# Nanobody design against the YbaQ regulator

The target was the putative HTH-type transcriptional regulator YbaQ, from Gammaproteobacteria.

Target sequence: MTRIRTRKPAHPGVVFKADVLDPLGLSVTAAAKAMGVSRKHLSLFVNGHASCSKDLALRIAKASGTSVASWLTMQSRYDVWEAEHSDNSRFASVQSLVEVAHV

Starting nanobody: QVQLQESGGGLVQAGDSLRLSCTTSGSRVYILPVGWFRQAPGEEREFGASIRASGSTNYADSVKGRFTISRDNAKNTVYLQMNSLKAEDTAVYYCAAANDFGGDRPSDYNYWGQGTQVTVSS

Folding the sequences together gives this model.
């Protein structure tokens, strides 16, 4: 039991393709039409390049019979991992509120 | 709304093989993760194997290499092929299905079959 490392959680779009679309034999195009979303947006999602919004989670849950909570939780876990492992230098100017309050 | 029925249990000799089946019925059963658990007398339910709709599998260390889980979505059936059976494999085997992604704990599953007895004599 030597090593603790943070594993990258699965992107919900990758899971959606692997566990819903592929077993059903559905193309991204057919799924996008059935779900009422643009093919471009769904393509970005299944390739891990777009987030699972509340709207998308509701559509996926309805279309696949899964829970909304599962899709949003999966997205949240992915976002936490990215926040902890991404370059966040664009936030370098964000000030400590504790410091601001003491001036 | 999801129902599961195990079959294929029985009495076999150590070293034999046996294939269990879990037939599922209800809506969307073909995309639910399915797991197999077992319970020996006086023991807690123990994880054996699981399979997701993607075909992704997970196995307990005690059965890895000897058991193979597979699924046939057209028949709404999940199989557990058990090879090189040992006396310690004697248990009631349960299949279970999850609304979400399953896991290796009984609490990860929402629907349960009634179980099928597997007895391995030495």
């Amino acid at each position: 039991m030597t090593r603790i490392r943070t594993r990258k959680p699965a992107h919900p779009g990758v899971v959606f393709k692997a566990d819903v679309l592929d077993p059903l034999g559905l193309s991204v195009t057919a799924a996008a039409k059935a779900m009422g979303v643009s093919r471009k947006h769904l393509s970005l999602f299944v390739n891990g390049h777009a987030s699972c919004s509340k709207d998308l989670a509701l559509r996926i849950a309805k279309a696949s019979g899964t829970s909304v909570a599962s899709w949003l939780t999966m997205q949240s876990r992915y976002d936490v991992w990215e926040a902890e492992h991404s370059d966040n230098s664009r936030f370098a100017s964000v000030q400590s509120l504790v410091e601001v309050a003491h001036v | 709304q999801v129902q599961l029925q195990e079959s294929g249990g029985g009495l076999v000799q150590a070293g034999d093989s046996l294939r269990l089946s879990c037939t599922t019925s209800g809506s969307r059963v073909y995309i639910l993760p399915v797991g197999w658990f077992r319970q020996a007398p006086g023991e807690e339910r123990e994880f054996g194997a699981s399979i997701r709709a993607s075909g992704s599998t997970n196995y307990a260390d005690s059965v890895k290499g000897r058991f193979t889980i597979s699924r046939d979505n057209a028949k709404n059936t999940v199989y557990l092929q058990m090879n090189s059976l040992k006396a310690e494999d004697t248990a009631v085997y349960y299949c279970a299905a999850a609304n979400d992604f399953g896991g290796d704990r009984p609490s990860d599953y929402n629907y349960w079959g009634q179980g099928t007895q597997v007895t391995v004599s030495s």

Every structure and binding effect described here was computed by a prediction model, so each is a plausible estimate and none is a measurement.

## The CDR loops opposite target Asp19 and Trp71

The first step applied I31L+R52Y to the starting nanobody. In CDR1, Ile31 grazed the target's Asp19, Pro23 and Ser64, while Arg52 in CDR2 formed a salt bridge with Asp19. Predicted binding was far weaker, and the model could not place the variant reliably. Losing the charge pair was a plausible cause, though the two substitutions were not separated.

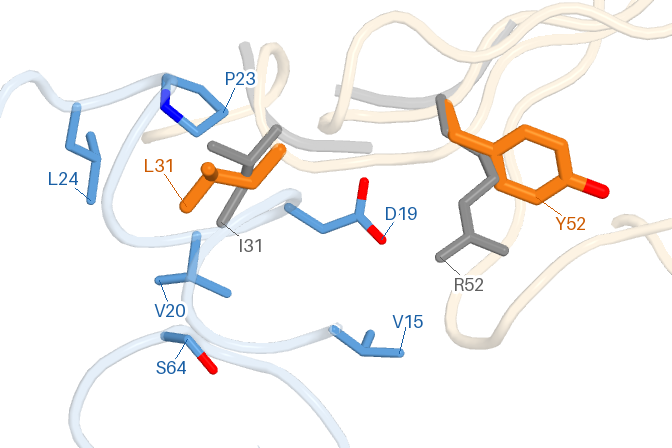
I31L+R52Y is laid onto the earlier pose near target Asp19, Pro23 and Ser64, with old side chains gray, new ones orange and target residues blue. Here and below, any dashes link polar atoms that lie close in one sampled model; the discussion ignores those that don't recur across predictions.

I31G+N99Y changed the same isoleucine along with Asn99 in CDR3, which lightly touched target Thr66. This pair ranked far worse than the start and gave no dependable pose. Glycine removes a hydrophobic side chain and tyrosine adds bulk, but such faint original contacts did not explain the loss.

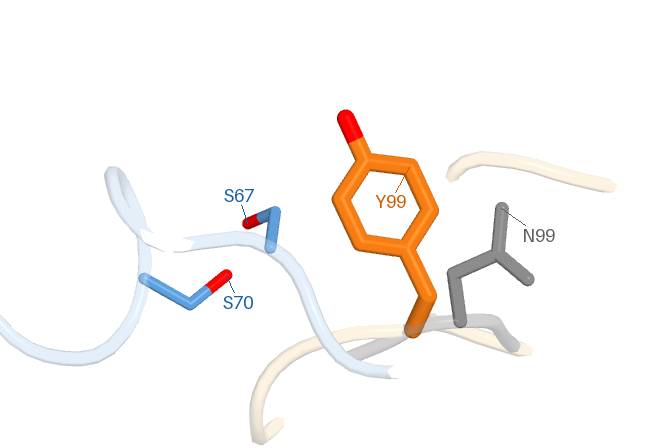
N99Y is shown beside target Ser67 and Ser70.

F101Q replaced a CDR3 phenylalanine that nestled against the target's Val15, Ser70, Trp71 and Met74. By the model, the variant was far less likely to bind. Its placement was uncertain, probably because a polar amide is a poor replacement for an aromatic ring in this largely hydrophobic patch.

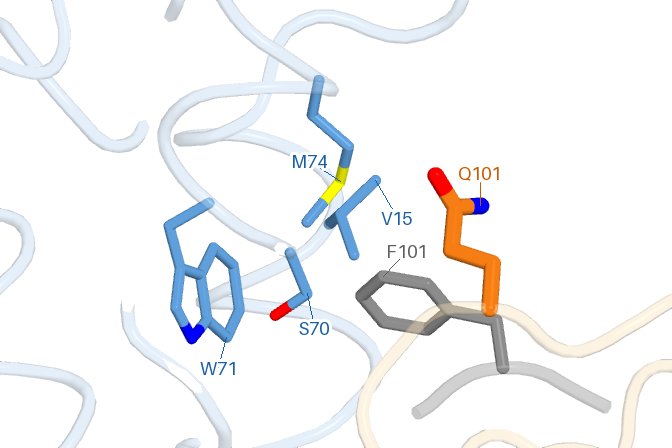
F101Q is shown among target Val15, Ser70, Trp71 and Met74.

R52K exchanged the arginine paired with target Asp19 for another positive residue. The result was expected to be a far weaker binder, and no convincing complex emerged. Charge alone was apparently insufficient: arginine's longer reach and flat guanidinium group may suit this carboxylate in a way that lysine's amine cannot.

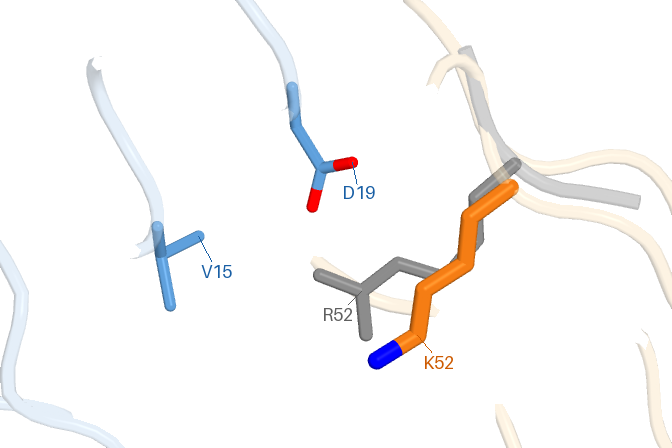
R52K is shown near target Val15 and Asp19.

A53Y enlarged a CDR2 alanine that rested against target Asp19 and Pro23. It ranked far worse, with no reliable binding mode. A ring may not have fitted where a methyl group lay close to the target helix.

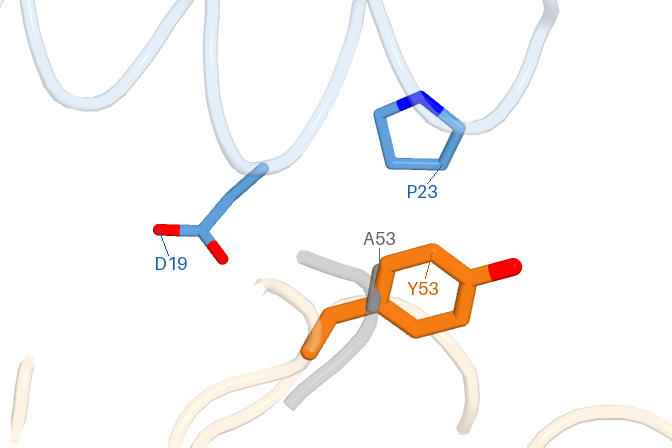
A53Y is shown beside target Asp19 and Pro23.

R52L+F101M altered both the partner of target Asp19 and the ring beside target Trp71. Predicted binding fell sharply, and the pose was unresolved. Leucine cannot form a salt bridge and methionine lacks a flat aromatic face, so either could have been responsible.

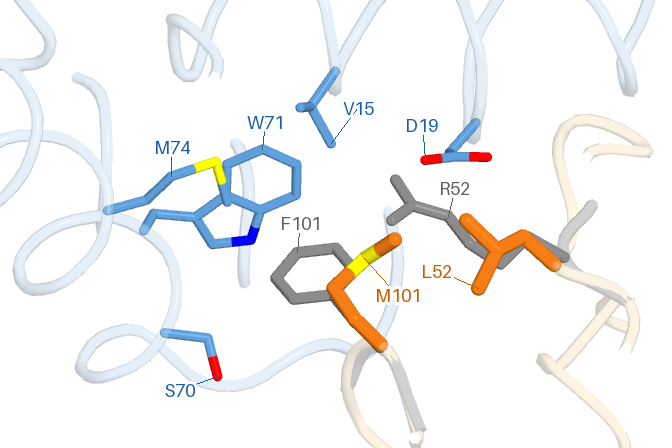
R52L+F101M is overlaid on the earlier pose by target Val15, Asp19, Trp71 and Met74.

## The CDR2 turn beside target Ala18 and Asp19

S54T added a methyl group to Ser54, which lay against target Ala18 and Asp19 and hydrogen-bonded to Asp19 through both backbone and side chain. The model judged it far less likely to bind and found no trustworthy pose. Since threonine keeps the hydroxyl, its branching probably crowded the helix or strained the turn.

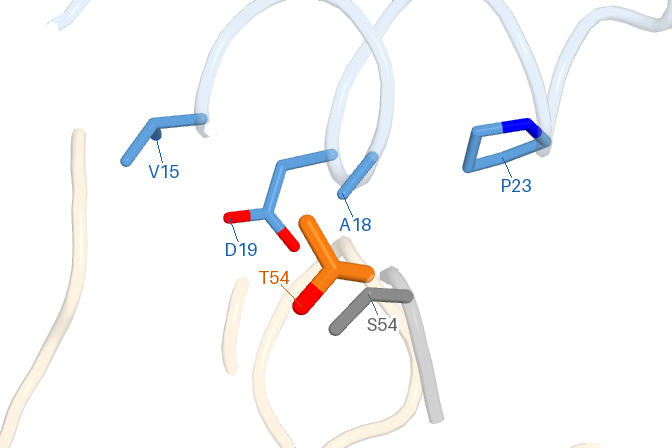
S54T is overlaid on the earlier pose near target Ala18 and Asp19.

S54G removed that serine's side chain, including the hydroxyl bonded to target Asp19. It ranked better than the start and became the working design. Gly54 kept only the backbone hydrogen bond to Asp19. Together with the threonine result, this suggested that small size or backbone freedom mattered more here than side-chain contacts.

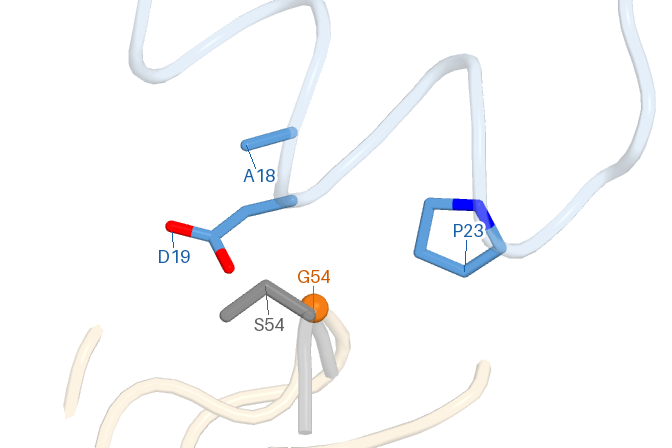
S54G is shown with target Ala18, Asp19 and Pro23.

A53P+G54Y changed Ala53, now resting on target Pro23, and the glycine bonded to target Asp19. Predicted binding was far weaker than for the working design, and the nanobody could not be positioned with confidence. Proline restricts the backbone and tyrosine needs room, and either may have disrupted this close approach.

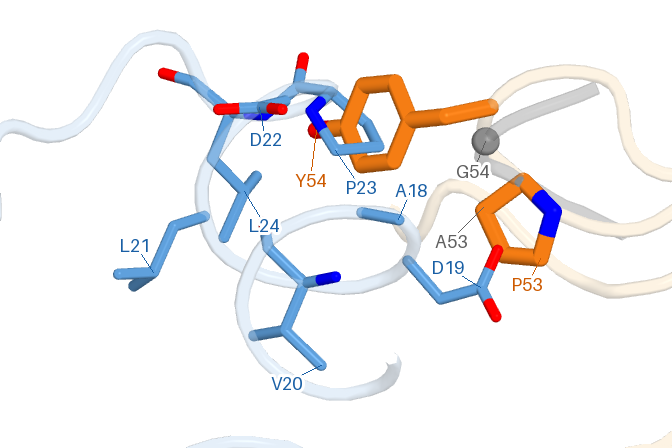
A53P+G54Y is overlaid on the earlier pose along target Ala18 through Leu24.

## The loops facing target Val20 to Leu24 and Ser64 to Met74

I31Y+F101Y put tyrosines at Ile31, then against target Pro23, and Phe101, still against target Val15, Ser70, Trp71 and Met74. The pair ranked far worse and lacked a credible pose. Burying a hydroxyl at position 101 could be costly, but the added bulk at position 31 could equally have accounted for the result.

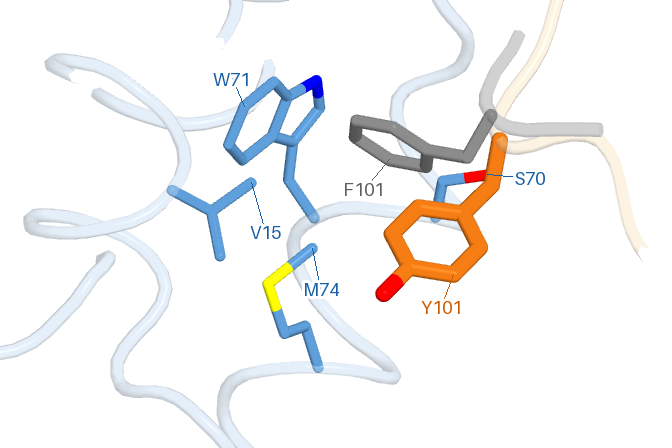
F101Y is overlaid on the earlier pose among target Val15, Ser70, Trp71 and Met74.

V29Q+V34F replaced two CDR1 valines, neither in consistent contact with the target. The variant was expected to be a stronger binder, and both substitutions joined S54G in the working design. Neither new residue made a stable contact, but the nanobody's Ile31 gained packing against target Val20 and Ser64. The pair may have repositioned CDR1, although their separate contributions remained unknown.

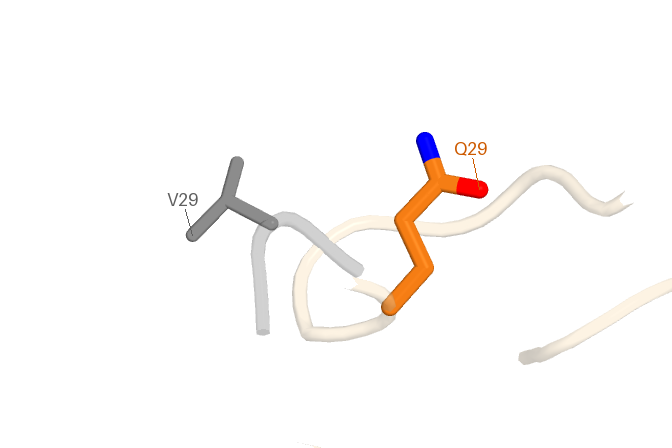
V29Q is shown with the old binder laid onto the new pose and no target residue close enough to draw.

N99H+F101V changed Asn99, which brushed target Gly65 and Thr66, and the phenylalanine in the patch around target Trp71. By the model, binding became far less likely. His99 kept the same faint contacts, whereas Val101 retained only target Ser70 and lost Val15, Trp71 and Met74. Valine was probably too short to fill the patch, though an effect of histidine could not be excluded.

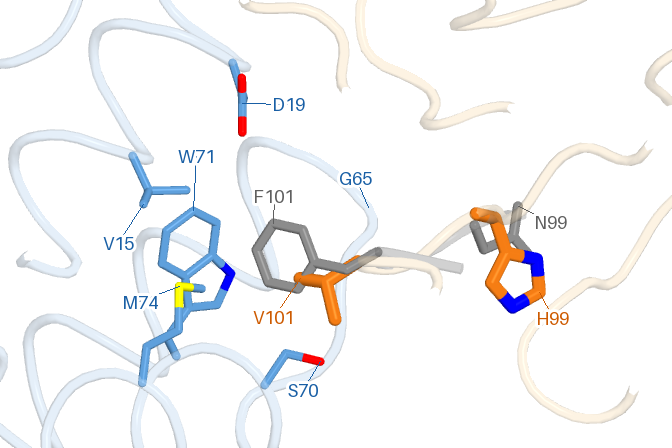
N99H+F101V is shown with target Val15, Gly65, Ser70, Trp71 and Met74.

I31Y was then made alone, at an isoleucine now seated against target Val20, Leu24 and Ser64. It ranked far worse. Of those partners, Tyr31 kept only Leu24, suggesting that a compact aliphatic side chain fitted this surface better than a long aromatic one.

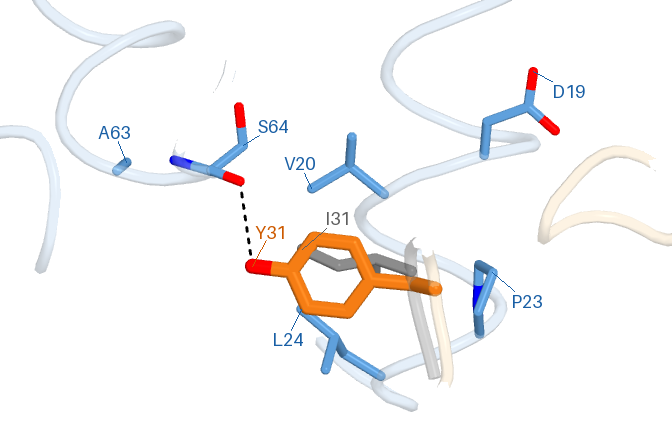
I31Y is shown near target Val20, Pro23, Leu24 and Ser64.

R52H+D100F replaced the arginine paired with target Asp19 and the CDR3 residue Asp100. The latter lay against target Thr66 and hydrogen-bonded to the Ser67 backbone and the Ser67 and Ser70 side chains. A far weaker binder was predicted, with no dependable pose. Histidine is shorter than arginine and mostly neutral, and phenylalanine cannot accept those hydrogen bonds, so both polar anchors may have been lost.

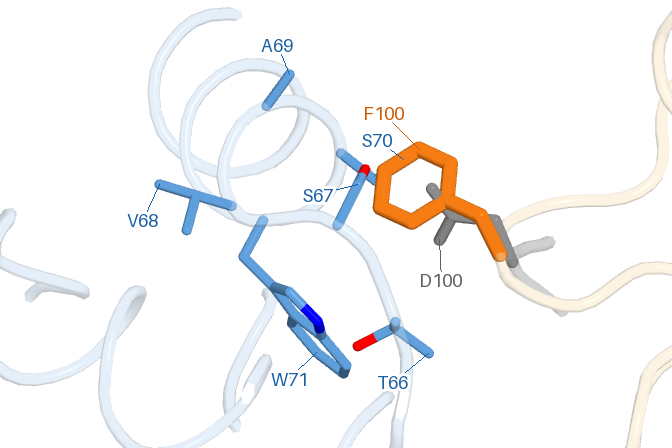
D100F is overlaid on the earlier pose beside target Thr66, Ser67 and Ser70.

## The rim of the interface and nearby loop positions

Y30L+D108E changed Tyr30 in CDR1, which skimmed target Pro23 and Leu24, and Asp108 in CDR3, which had no lasting target contact. Predicted binding was stronger, and both were carried forward. Leu30 packed against target Leu24, while Glu108 remained unengaged. A closer fit between the two leucines was a plausible explanation, but neither substitution was tested alone.

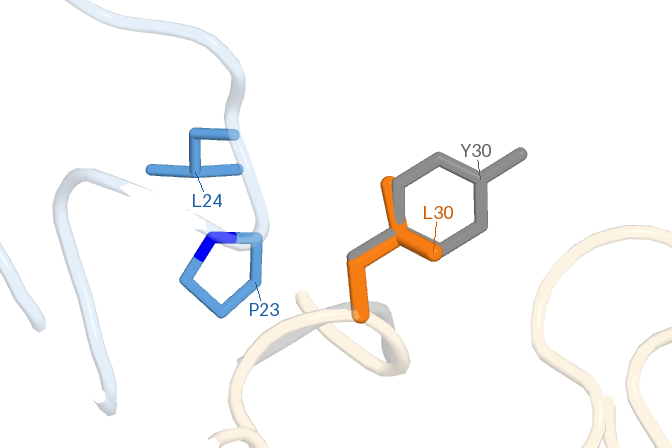
Y30L is shown beside target Pro23 and Leu24.

N110D introduced a negative charge at a CDR3 asparagine with no regular partner on the target. It ranked about the same, so the working design kept Asn110. The aspartate found no partner either, which probably explained the indifference.

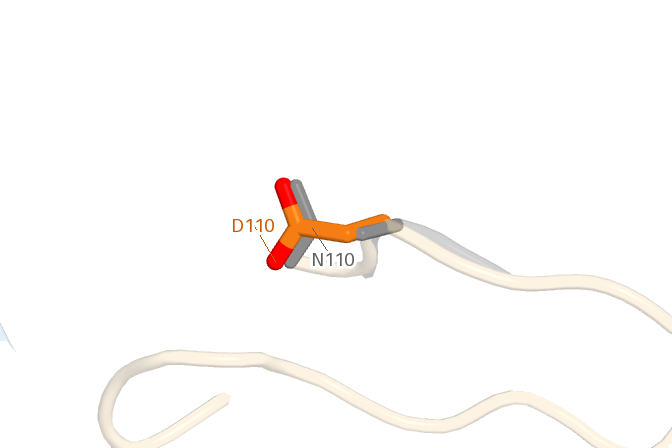
N110D is shown with no target residue near enough to draw.

S56V made a CDR2 serine hydrophobic at a position without persistent target contacts. Predicted binding was essentially unchanged, and the substitution was not retained. Val56 gained no stable contact and presumably lay outside the binding surface.

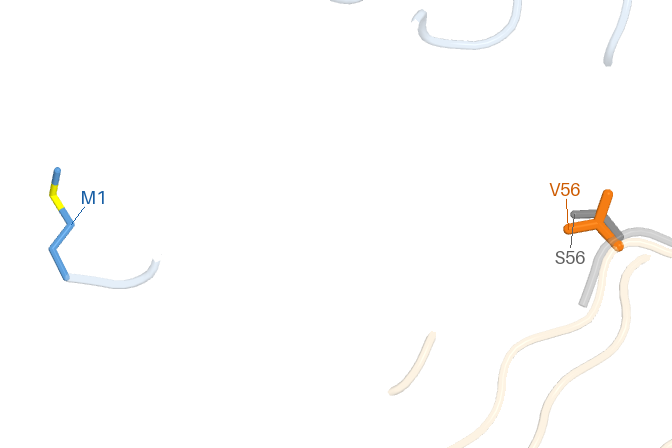
S56V is shown with target Met1.

A53R+S56R placed arginines at that same serine and at Ala53, which touched target Asp19 and Pro23. The variant ranked worse and was set aside. Arg53 lay against Asp19 without forming a salt bridge and lost Pro23. Elsewhere, the nanobody's Arg28 lost its hydrogen bonds to the backbone of target Ser64 and Gly65, along with its packing on Gly65. In keeping with A53Y, bulk at position 53 may have displaced the nanobody, although Arg56 could have contributed.

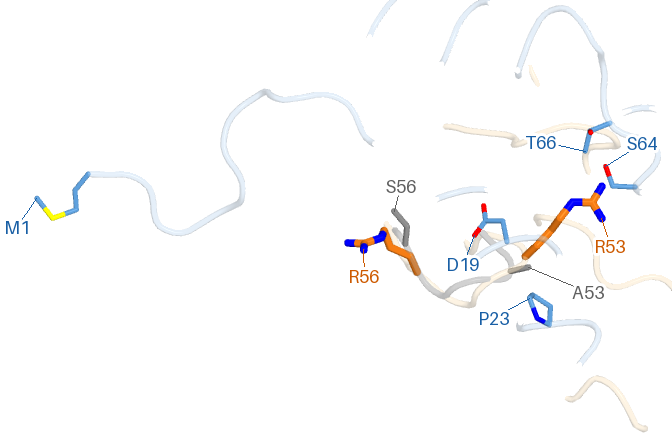
A53R+S56R is shown with target Met1, Asp19, Pro23, Ser64 and Thr66.

## The whole interface

The best design carried V29Q+Y30L+V34F+S54G+D108E. It ranked far better than the start, and its interface was predicted with confidence.

Final nanobody: QVQLQESGGGLVQAGDSLRLSCTTSGSRQLILPFGWFRQAPGEEREFGASIRAGGSTNYADSVKGRFTISRDNAKNTVYLQMNSLKAEDTAVYYCAAANDFGGDRPSEYNYWGQGTQVTVSS

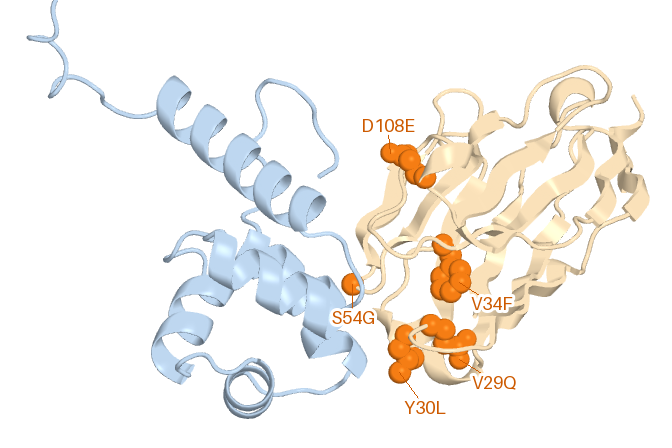
The final complex is shown with the target pale blue, the binder pale orange and the side chains that differ from the start as orange spheres.

The predictions favored a binder with phenylalanine at position 101, against target Val15, Ser70, Trp71 and Met74, and arginine at position 52, paired with target Asp19. Glutamine at the former and even lysine at the latter were each enough to weaken predicted binding greatly. The best design also kept hydrogen bonds from Asp100 to target Ser67 and Ser70, and from Arg28 to the backbone of target Ser64 and Gly65, though Asp100 was never changed alone and Arg28 was never changed.

Around these anchors, the model preferred small CDR2 residues, Ala53 and Gly54, against the target helix bearing Asp19. In CDR1 it favored aliphatic side chains, with Ile31 on target Val20, Leu24 and Ser64, and Leu30, introduced together with Glu108, on target Leu24. The Gln29 and Phe34 pair appeared to help indirectly, while the substitutions tried alone at positions 56 and 110 made little difference. The predictions argued against replacing Arg52 or Phe101, adding bulk at positions 53 and 54, or putting tyrosine at position 31.